The target is the co-chaperone DjlA N-terminal domain-containing protein from Vibrio.

Target sequence: MFIGNLNKDQQGVLLAIAQKLINVDGQVSVEEVAILEQIKLQCDTDVEALSYTEESMITLFPDRRSKVSLLVEILGVAYSDTEYCKQEQDFLTRLASNLSINDDELQKLTDWVTRQLNLVQEVALLMEE

Starting nanobody, numbered sequentially along the chain: QVQLQESGGGLVQAGGSLRLSCTYSGQTSSIVALGWFRQAPGKERETVATISSSGAVTQYADAVKGRFTISRDNAKDTVYLEMNSLKPEDTAVYYCASARQYWYLVIYGNWGQGTQVTVSS

The predicted pose of the binder on its target:
Amino acid sequence: MFIGNLNKDQQGVLLAIAQKLINVDGQVSVEEVAILEQIKLQCDTDVEALSYTEESMITLFPDRRSKVSLLVEILGVAYSDTEYCKQEQDFLTRLASNLSINDDELQKLTDWVTRQLNLVQEVALLMEE
Amino acid sequence: QVQLQESGGGLVQAGGSLRLSCTYSGQTSSIVALGWFRQAPGKERETVATISSSGAVTQYADAVKGRFTISRDNAKDTVYLEMNSLKPEDTAVYYCASARQYWYLVIYGNWGQGTQVTVSS
Repeated sequence: MFIGNLNKDQQGVLLAIAQKLINVDGQVSVEEVAILEQIKLQCDTDVEALSYTEESMITLFPDRRSKVSLLVEILGVAYSDTEYCKQEQDFLTRLASNLSINDDELQKLTDWVTRQLNLVQEVALLMEE
Repeated sequence: QVQLQESGGGLVQAGGSLRLSCTYSGQTSSIVALGWFRQAPGKERETVATISSSGAVTQYADAVKGRFTISRDNAKDTVYLEMNSLKPEDTAVYYCASARQYWYLVIYGNWGQGTQVTVSS
């Protein structure tokens, strides 16, 4: 949705974070692989997953637009799965902290992503009728 | 639309084997995943096995791991379920389905009519 707000290096870090999130419990579903493929298709040509450190996050994502764009995409990946996962929740909390995004703001973004996923599900049901 | 047609169901004795086939047609470029699902009388439909559109990744329900194999033949637009060591608990109508992606939601929206598999003890 907001991948176009990210430059090539930021897109590479997005891919790396999405891959880490999907592997956090050691199980990768067919659906999660499809999600990663779609993220990569929306990236600029030849973007590959790019190694990063927790300390580099604030430098890599220096402005609010890039931080929020990254978090919304990663939250969308995390909350598209119907299974509860504490490891994913802990990962998201740590990611937001590395971007200096406080818990209240993370909750607002999570609420927005959840509403957006519900709206997408509603329209998808209408399309598949 | 994607259209799907199952075949290969039937009656088999416990311990036996069956191979289900599903051909798909139409807007097949929209398919991100394919799967086999089953529904026993009075039960909810459940996932049996899924496969990515590339064929590289598969996933199985715990109840069928090691006994069932999902595969696909891209040249024939066909997905298969090889079922071995069948048990009476595997008795169900088996459905083939294809998934589209809506943002980060993967939704199985196109379904075949189903094929009956009955495993006698």

All structures and binding effects described here are computed predictions, not laboratory measurements.

## Y104N

What happens when Y104N shortens a side chain in the binder's CDR3 loop?

The modelled interface deteriorates, so the starting design remains the reference, the best design so far. Y104 lies against target residues I35, I39, E73, G76 and V77 and hydrogen bonds to E73. Asparagine keeps I35 and G76, bonding to the latter's backbone, but appears too short to reach E73.

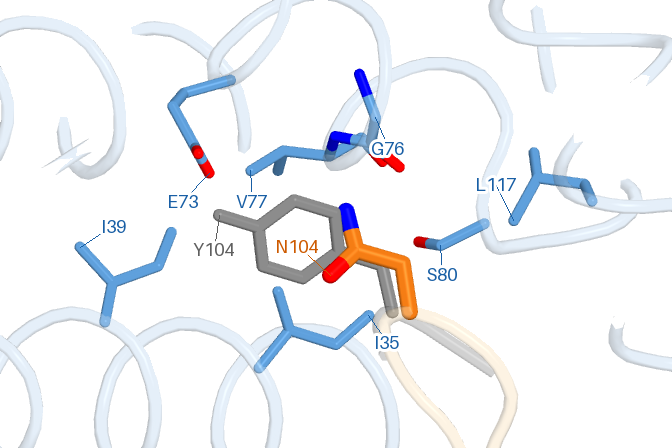
Y104N, with the old side chain gray, the new one orange and target residues, including I35, E73 and G76, blue. These views use one predicted model apiece and draw its polar contacts as dashes; some don't hold up in repeat predictions, and the text doesn't count them.

## Y104W

How does a larger ring, Y104W, fare at the same position?

It comes out behind in the prediction. Tryptophan leaves the target's I35, I39 and V77 for V72, V113 and L117, while binder W103 loses L117. The new ring still touches target E73 but makes no hydrogen bond to it, suggesting that bulk cannot replace that polar link.

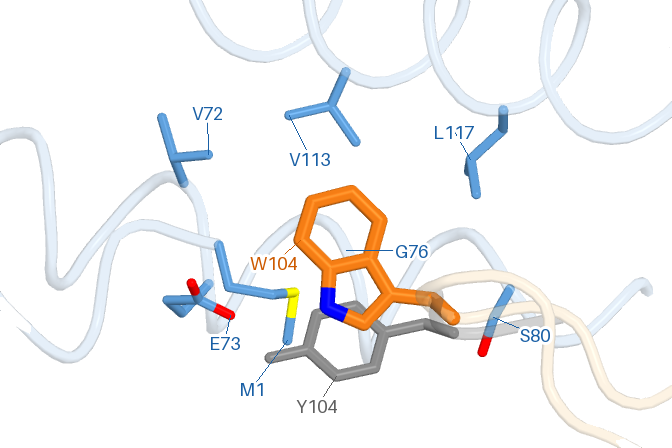
Y104W among target residues V72, E73, G76, V113 and L117.

## G109K

What does G109K do by adding a positive charge later in CDR3?

The mutation is predicted to be neutral and is not kept. Lysine rests against target E128, which glycine only grazes, but binder R100 loses its salt bridge to that glutamate and Y102 loses its hydrogen bond. The gains and losses may cancel.

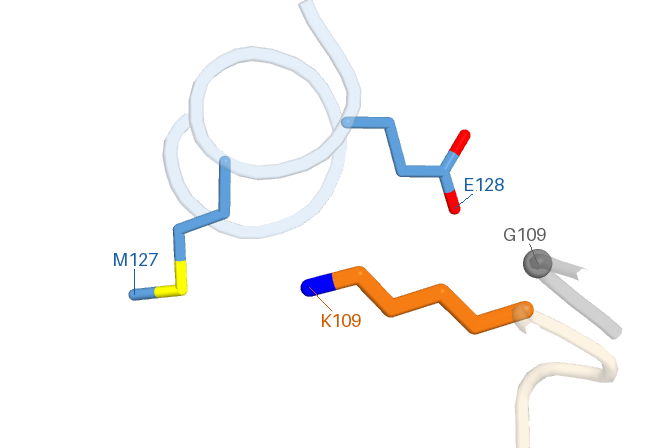
G109K beside target M127 and E128.

## I51L, Y102T and Y104L

What if I51L in CDR2 is combined with Y102T and Y104L in CDR3?

The candidate is computed to be highly unfavorable and is dropped. It cannot be placed reliably on the target, so its contacts are unknown. The replaced tyrosines supply hydrogen bonds to target E128 and E73 in the reference, and removing both may be costly, but no single mutation can be blamed.

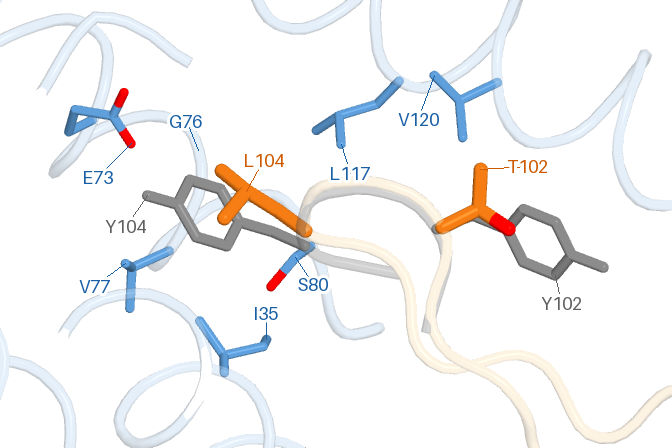
Y104L and Y102T, with target residues including I35, E73 and V120.

## V32L

Does lengthening a CDR1 side chain through V32L make a difference?

The modelled interaction stays about as strong, and V32 remains. Leucine keeps the contact with target A34 and extends to Q38. Elsewhere, binder W103 and V106 gain packing while L105 loses target S80, so added contacts need not mean a predicted gain.

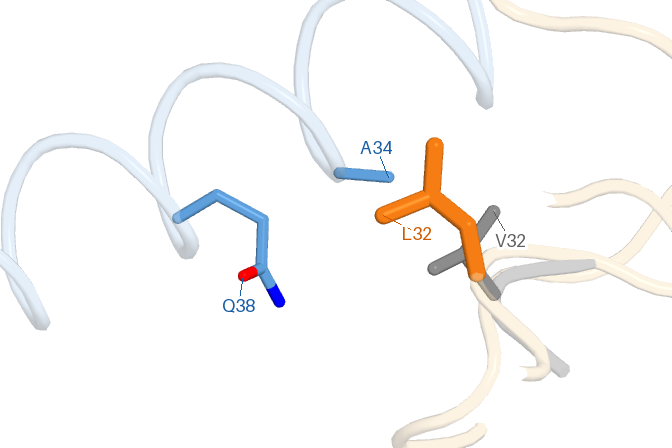
V32L next to target A34 and Q38.

## Y102R

What comes of Y102R, which puts an arginine near the target's E128?

It comes out level in the prediction and is not adopted. Tyrosine lies against target A124 and M127 and hydrogen bonds to E128. Arginine meets target V120 instead, forming no salt bridge with E128, and binder R100 loses its own. New packing of binder W103 against target W112 and V113 may compensate.

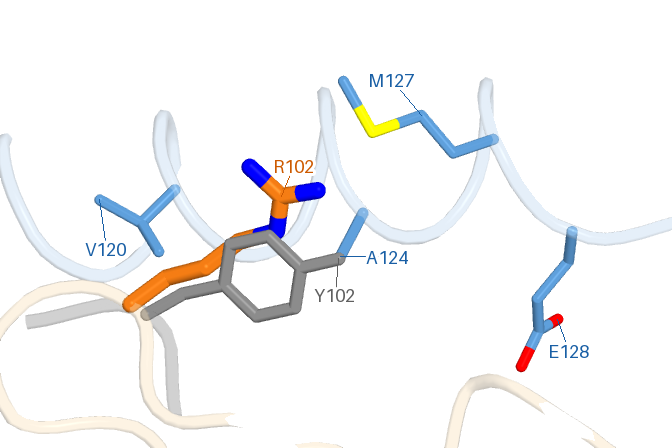
Y102R with target V120, A124, M127 and E128.

## Y104L

How does Y104L behave on its own?

The modelled interaction gets weaker, leaving the reference unchanged. Leucine retains target I39 and G76 and the backbone hydrogen bond to S80, but gives up I35, V77 and E73. A purely hydrocarbon side chain offers a glutamate no polar partner, which probably contributes to the setback.

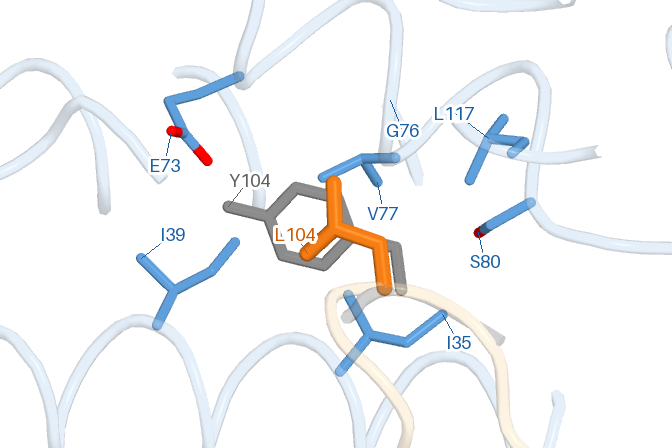
Y104L amid target residues including I39, E73, G76 and S80.

## L105P

What is the effect of L105P, one step along the loop?

It is predicted to be deleterious, and L105 stays. Leucine touches target S80, L117, V120 and Q121, whereas proline reaches only L117 and V120. Binder Y104 also loses its backbone hydrogen bond to target S80. Proline restricts the backbone and lacks an amide hydrogen, so it may reshape the loop in a way that new contacts by binder W103 do not offset.

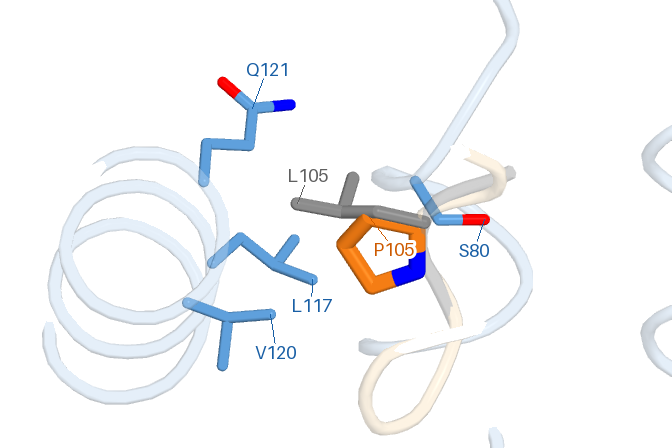
L105P facing target S80, L117, V120 and Q121.

## Y104K

What happens when Y104K exchanges the ring for a flexible, charged chain?

The modelled interface improves, and this candidate becomes the reference. Lysine still lies against target I35, E73 and G76, and a salt bridge to E73 replaces tyrosine's hydrogen bond. Binder S54 gains a hydrogen bond to target E37, although binder R100 and Y108 lose their links to target E128 and E31. Reach combined with positive charge is the likely advantage, since asparagine, tryptophan and leucine all fail to bond with E73.

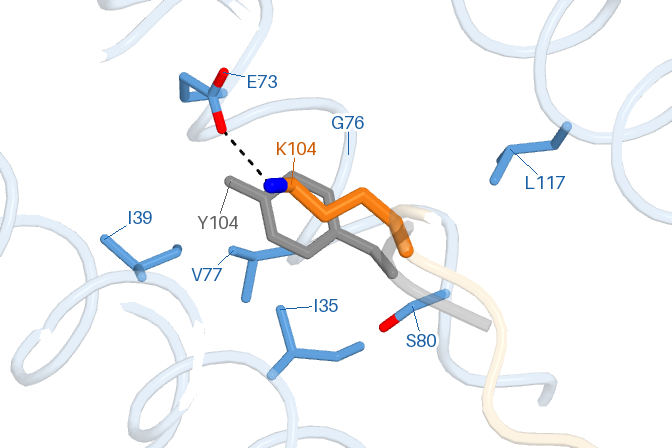
Y104K with target residues including I35, E73, G76 and V77.

## V57A

What does trimming a CDR2 side chain with V57A do?

The mutation is computed to be favorable and joins Y104K in the reference. Alanine touches target V30 and V33, just as valine does. Farther away, binder K104 gains target V77 and binder W103 loses target W112. These small shifts do not clearly explain the result.

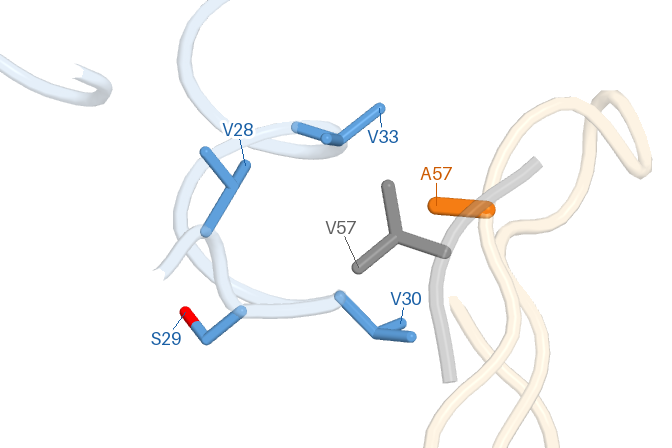
V57A near target V28, S29, V30 and V33.

## Y102P

How does CDR3 respond to Y102P?

The candidate falls behind in the prediction and is set aside. Proline trades tyrosine's contacts with target A124, M127 and E128 for V120. Arginine makes the same trade in the earlier reference without a predicted penalty, so the cost may come from proline's constrained backbone. In keeping with that, binder W103 loses target V120 and binder K104 loses target I35.

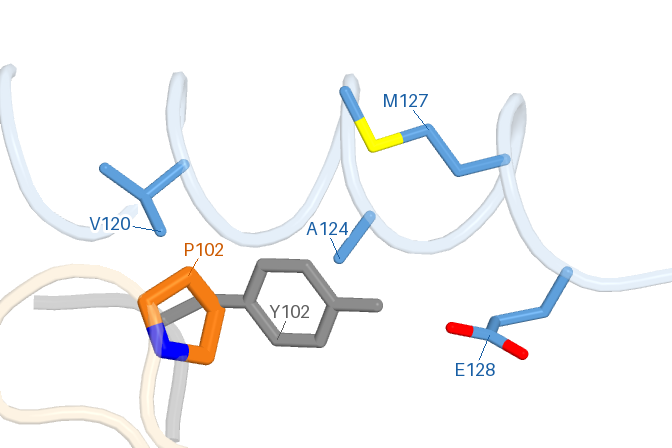
Y102P alongside target V120, A124, M127 and E128.

## S53A

Does it matter if S53A removes a hydroxyl from CDR2?

The modelled interface is essentially unchanged, and the reference keeps S53. Neither serine nor alanine makes lasting contact with the target, which probably explains why the swap matters so little.

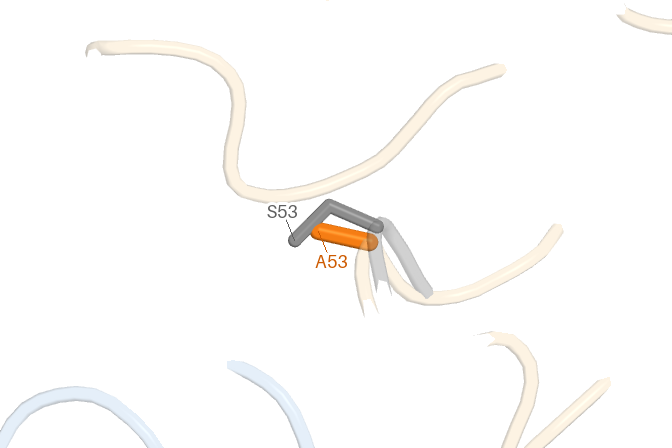
S53A, with no target residue near enough to be shown.

## Y102D, K104N and L105E

What follows when CDR3 takes Y102D, K104N and L105E together?

The combination is predicted to be strongly deleterious, yields no dependable binding pose and is discarded. It removes the lysine that pairs with target E73, puts an acid at the position facing target E128, and charges the position that rests on the target's hydrophobic L117 and V120. Each change could plausibly hurt, but their shares cannot be separated.

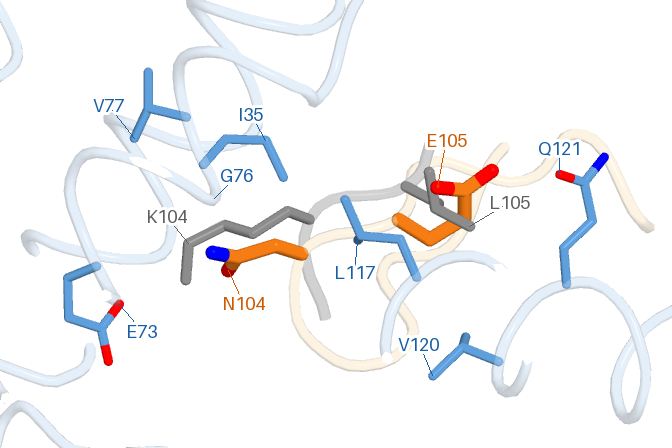
K104N and L105E, with target residues including E73, L117, V120 and Q121.

## A57P, W103F and G109R

Where does a candidate carrying A57P, W103F and G109R land?

It comes out far behind in the prediction, and the reference stands. P57 keeps target V30 and V33, F103 keeps most of tryptophan's partners but loses target V113, and R109 meets target L125 and E128. Binder S54 loses its hydrogen bond to target E37, and binder V32 leaves target Q38. A smaller ring or a stiffer CDR2 might contribute, but these modest contact changes hardly account for so large a drop.

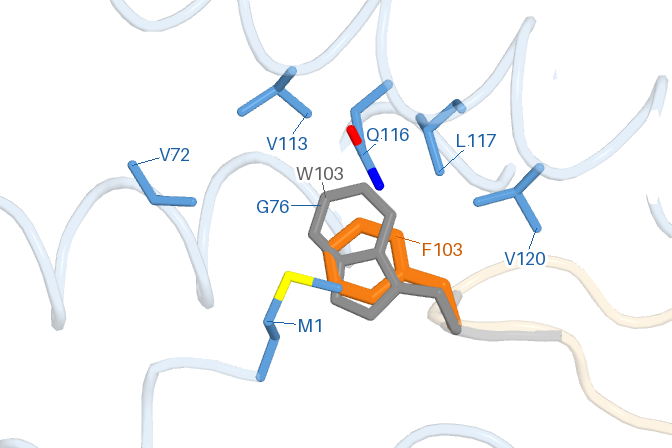
W103F among target residues including M1, V113, Q116, L117 and V120.

## S52K

What happens when S52K places a lysine near the target's E37?

The modelled interface deteriorates sharply, and the mutation is rejected. Serine only brushes target V30, V33 and E37, and with lysine the prediction finds no convincing arrangement of the two proteins. There may be too little room for a long, charged side chain, even with an acid nearby.

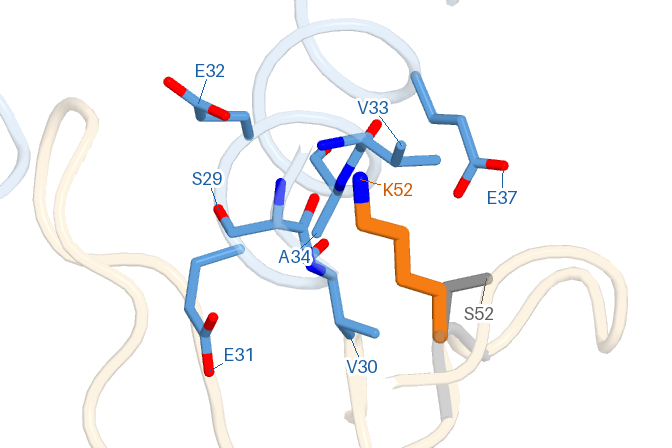
S52K laid onto the reference's pose, near target residues including V30, V33, A34 and E37.

## T50P, S52T and Q101L

How do T50P and S52T in CDR2 fare together with Q101L in CDR3?

The modelled interaction gets stronger, and all three enter the reference. T52 settles against target V30, V33 and A34, where its added methyl group plausibly suits the nonpolar surface. P50 touches target V30 as threonine does, and L101 keeps target Q38 but loses I35. Binder W103 gains target V72, while binder A57 leaves target V30. The predicted gain belongs to the set, since none of these mutations is tested alone.

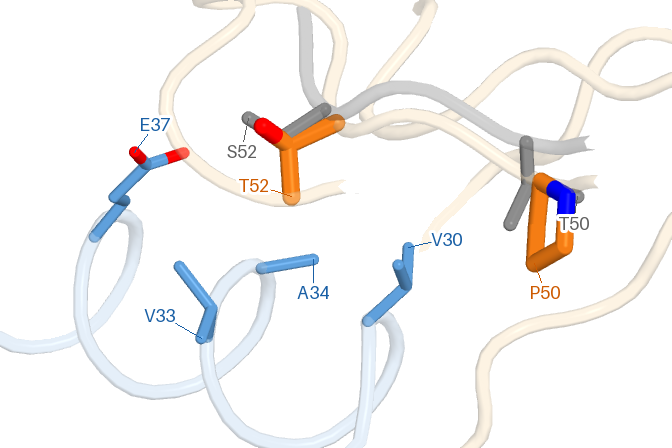
S52T and T50P beside target V30, V33, A34 and E37.

## The resulting design

This last reference is the best design overall. It carries T50P, S52T, V57A, Q101L and Y104K, comes out far ahead of the start in the prediction, and has a confidently modelled interface.

Final sequence: QVQLQESGGGLVQAGGSLRLSCTYSGQTSSIVALGWFRQAPGKERETVAPITSSGAATQYADAVKGRFTISRDNAKDTVYLEMNSLKPEDTAVYYCASARLYWKLVIYGNWGQGTQVTVSS

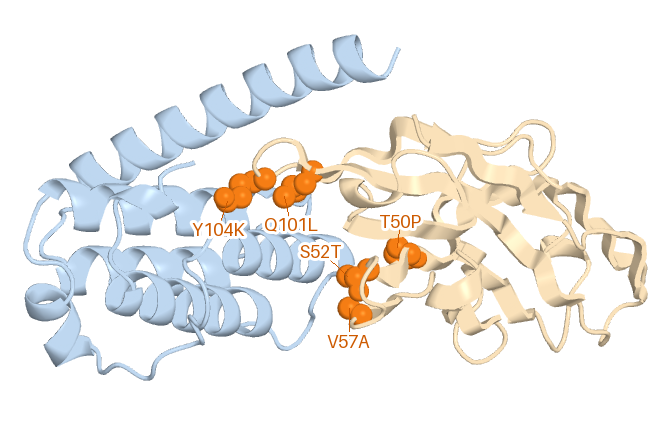
The whole final complex, with the target pale blue, the binder pale orange and the side chains that differ from the start as orange spheres.

## What the target asks of a binder

The predictions favor a CDR3 that combines hydrophobic packing with a well-placed charge. Binder W103 spreads over target M1, V72 and the helix from W112 to V120, while binder L105 covers target L117, V120 and Q121. At binder position 104, lysine is the best residue tried, apparently because it pairs with target E73. Binder R100 and Y102 engage target E128, although those bonds can be traded for other contacts at little predicted cost.

In CDR2, the predictions favor compact side chains against the target's V30, V33 and A34: alanine at 57, and P50 and T52 as part of a set with CDR3's L101. Binder S54 and Q59 add hydrogen bonds to target E37 and the backbone of V30, respectively.

They disfavor proline at binder positions 102 and 105, lysine at 52, and residues at 104 that make no bond to target E73. Combinations that make the center of CDR3 acidic, replace both Y102 and Y104, or shrink W103 also fare very poorly in the predictions, though the responsible mutations are not isolated.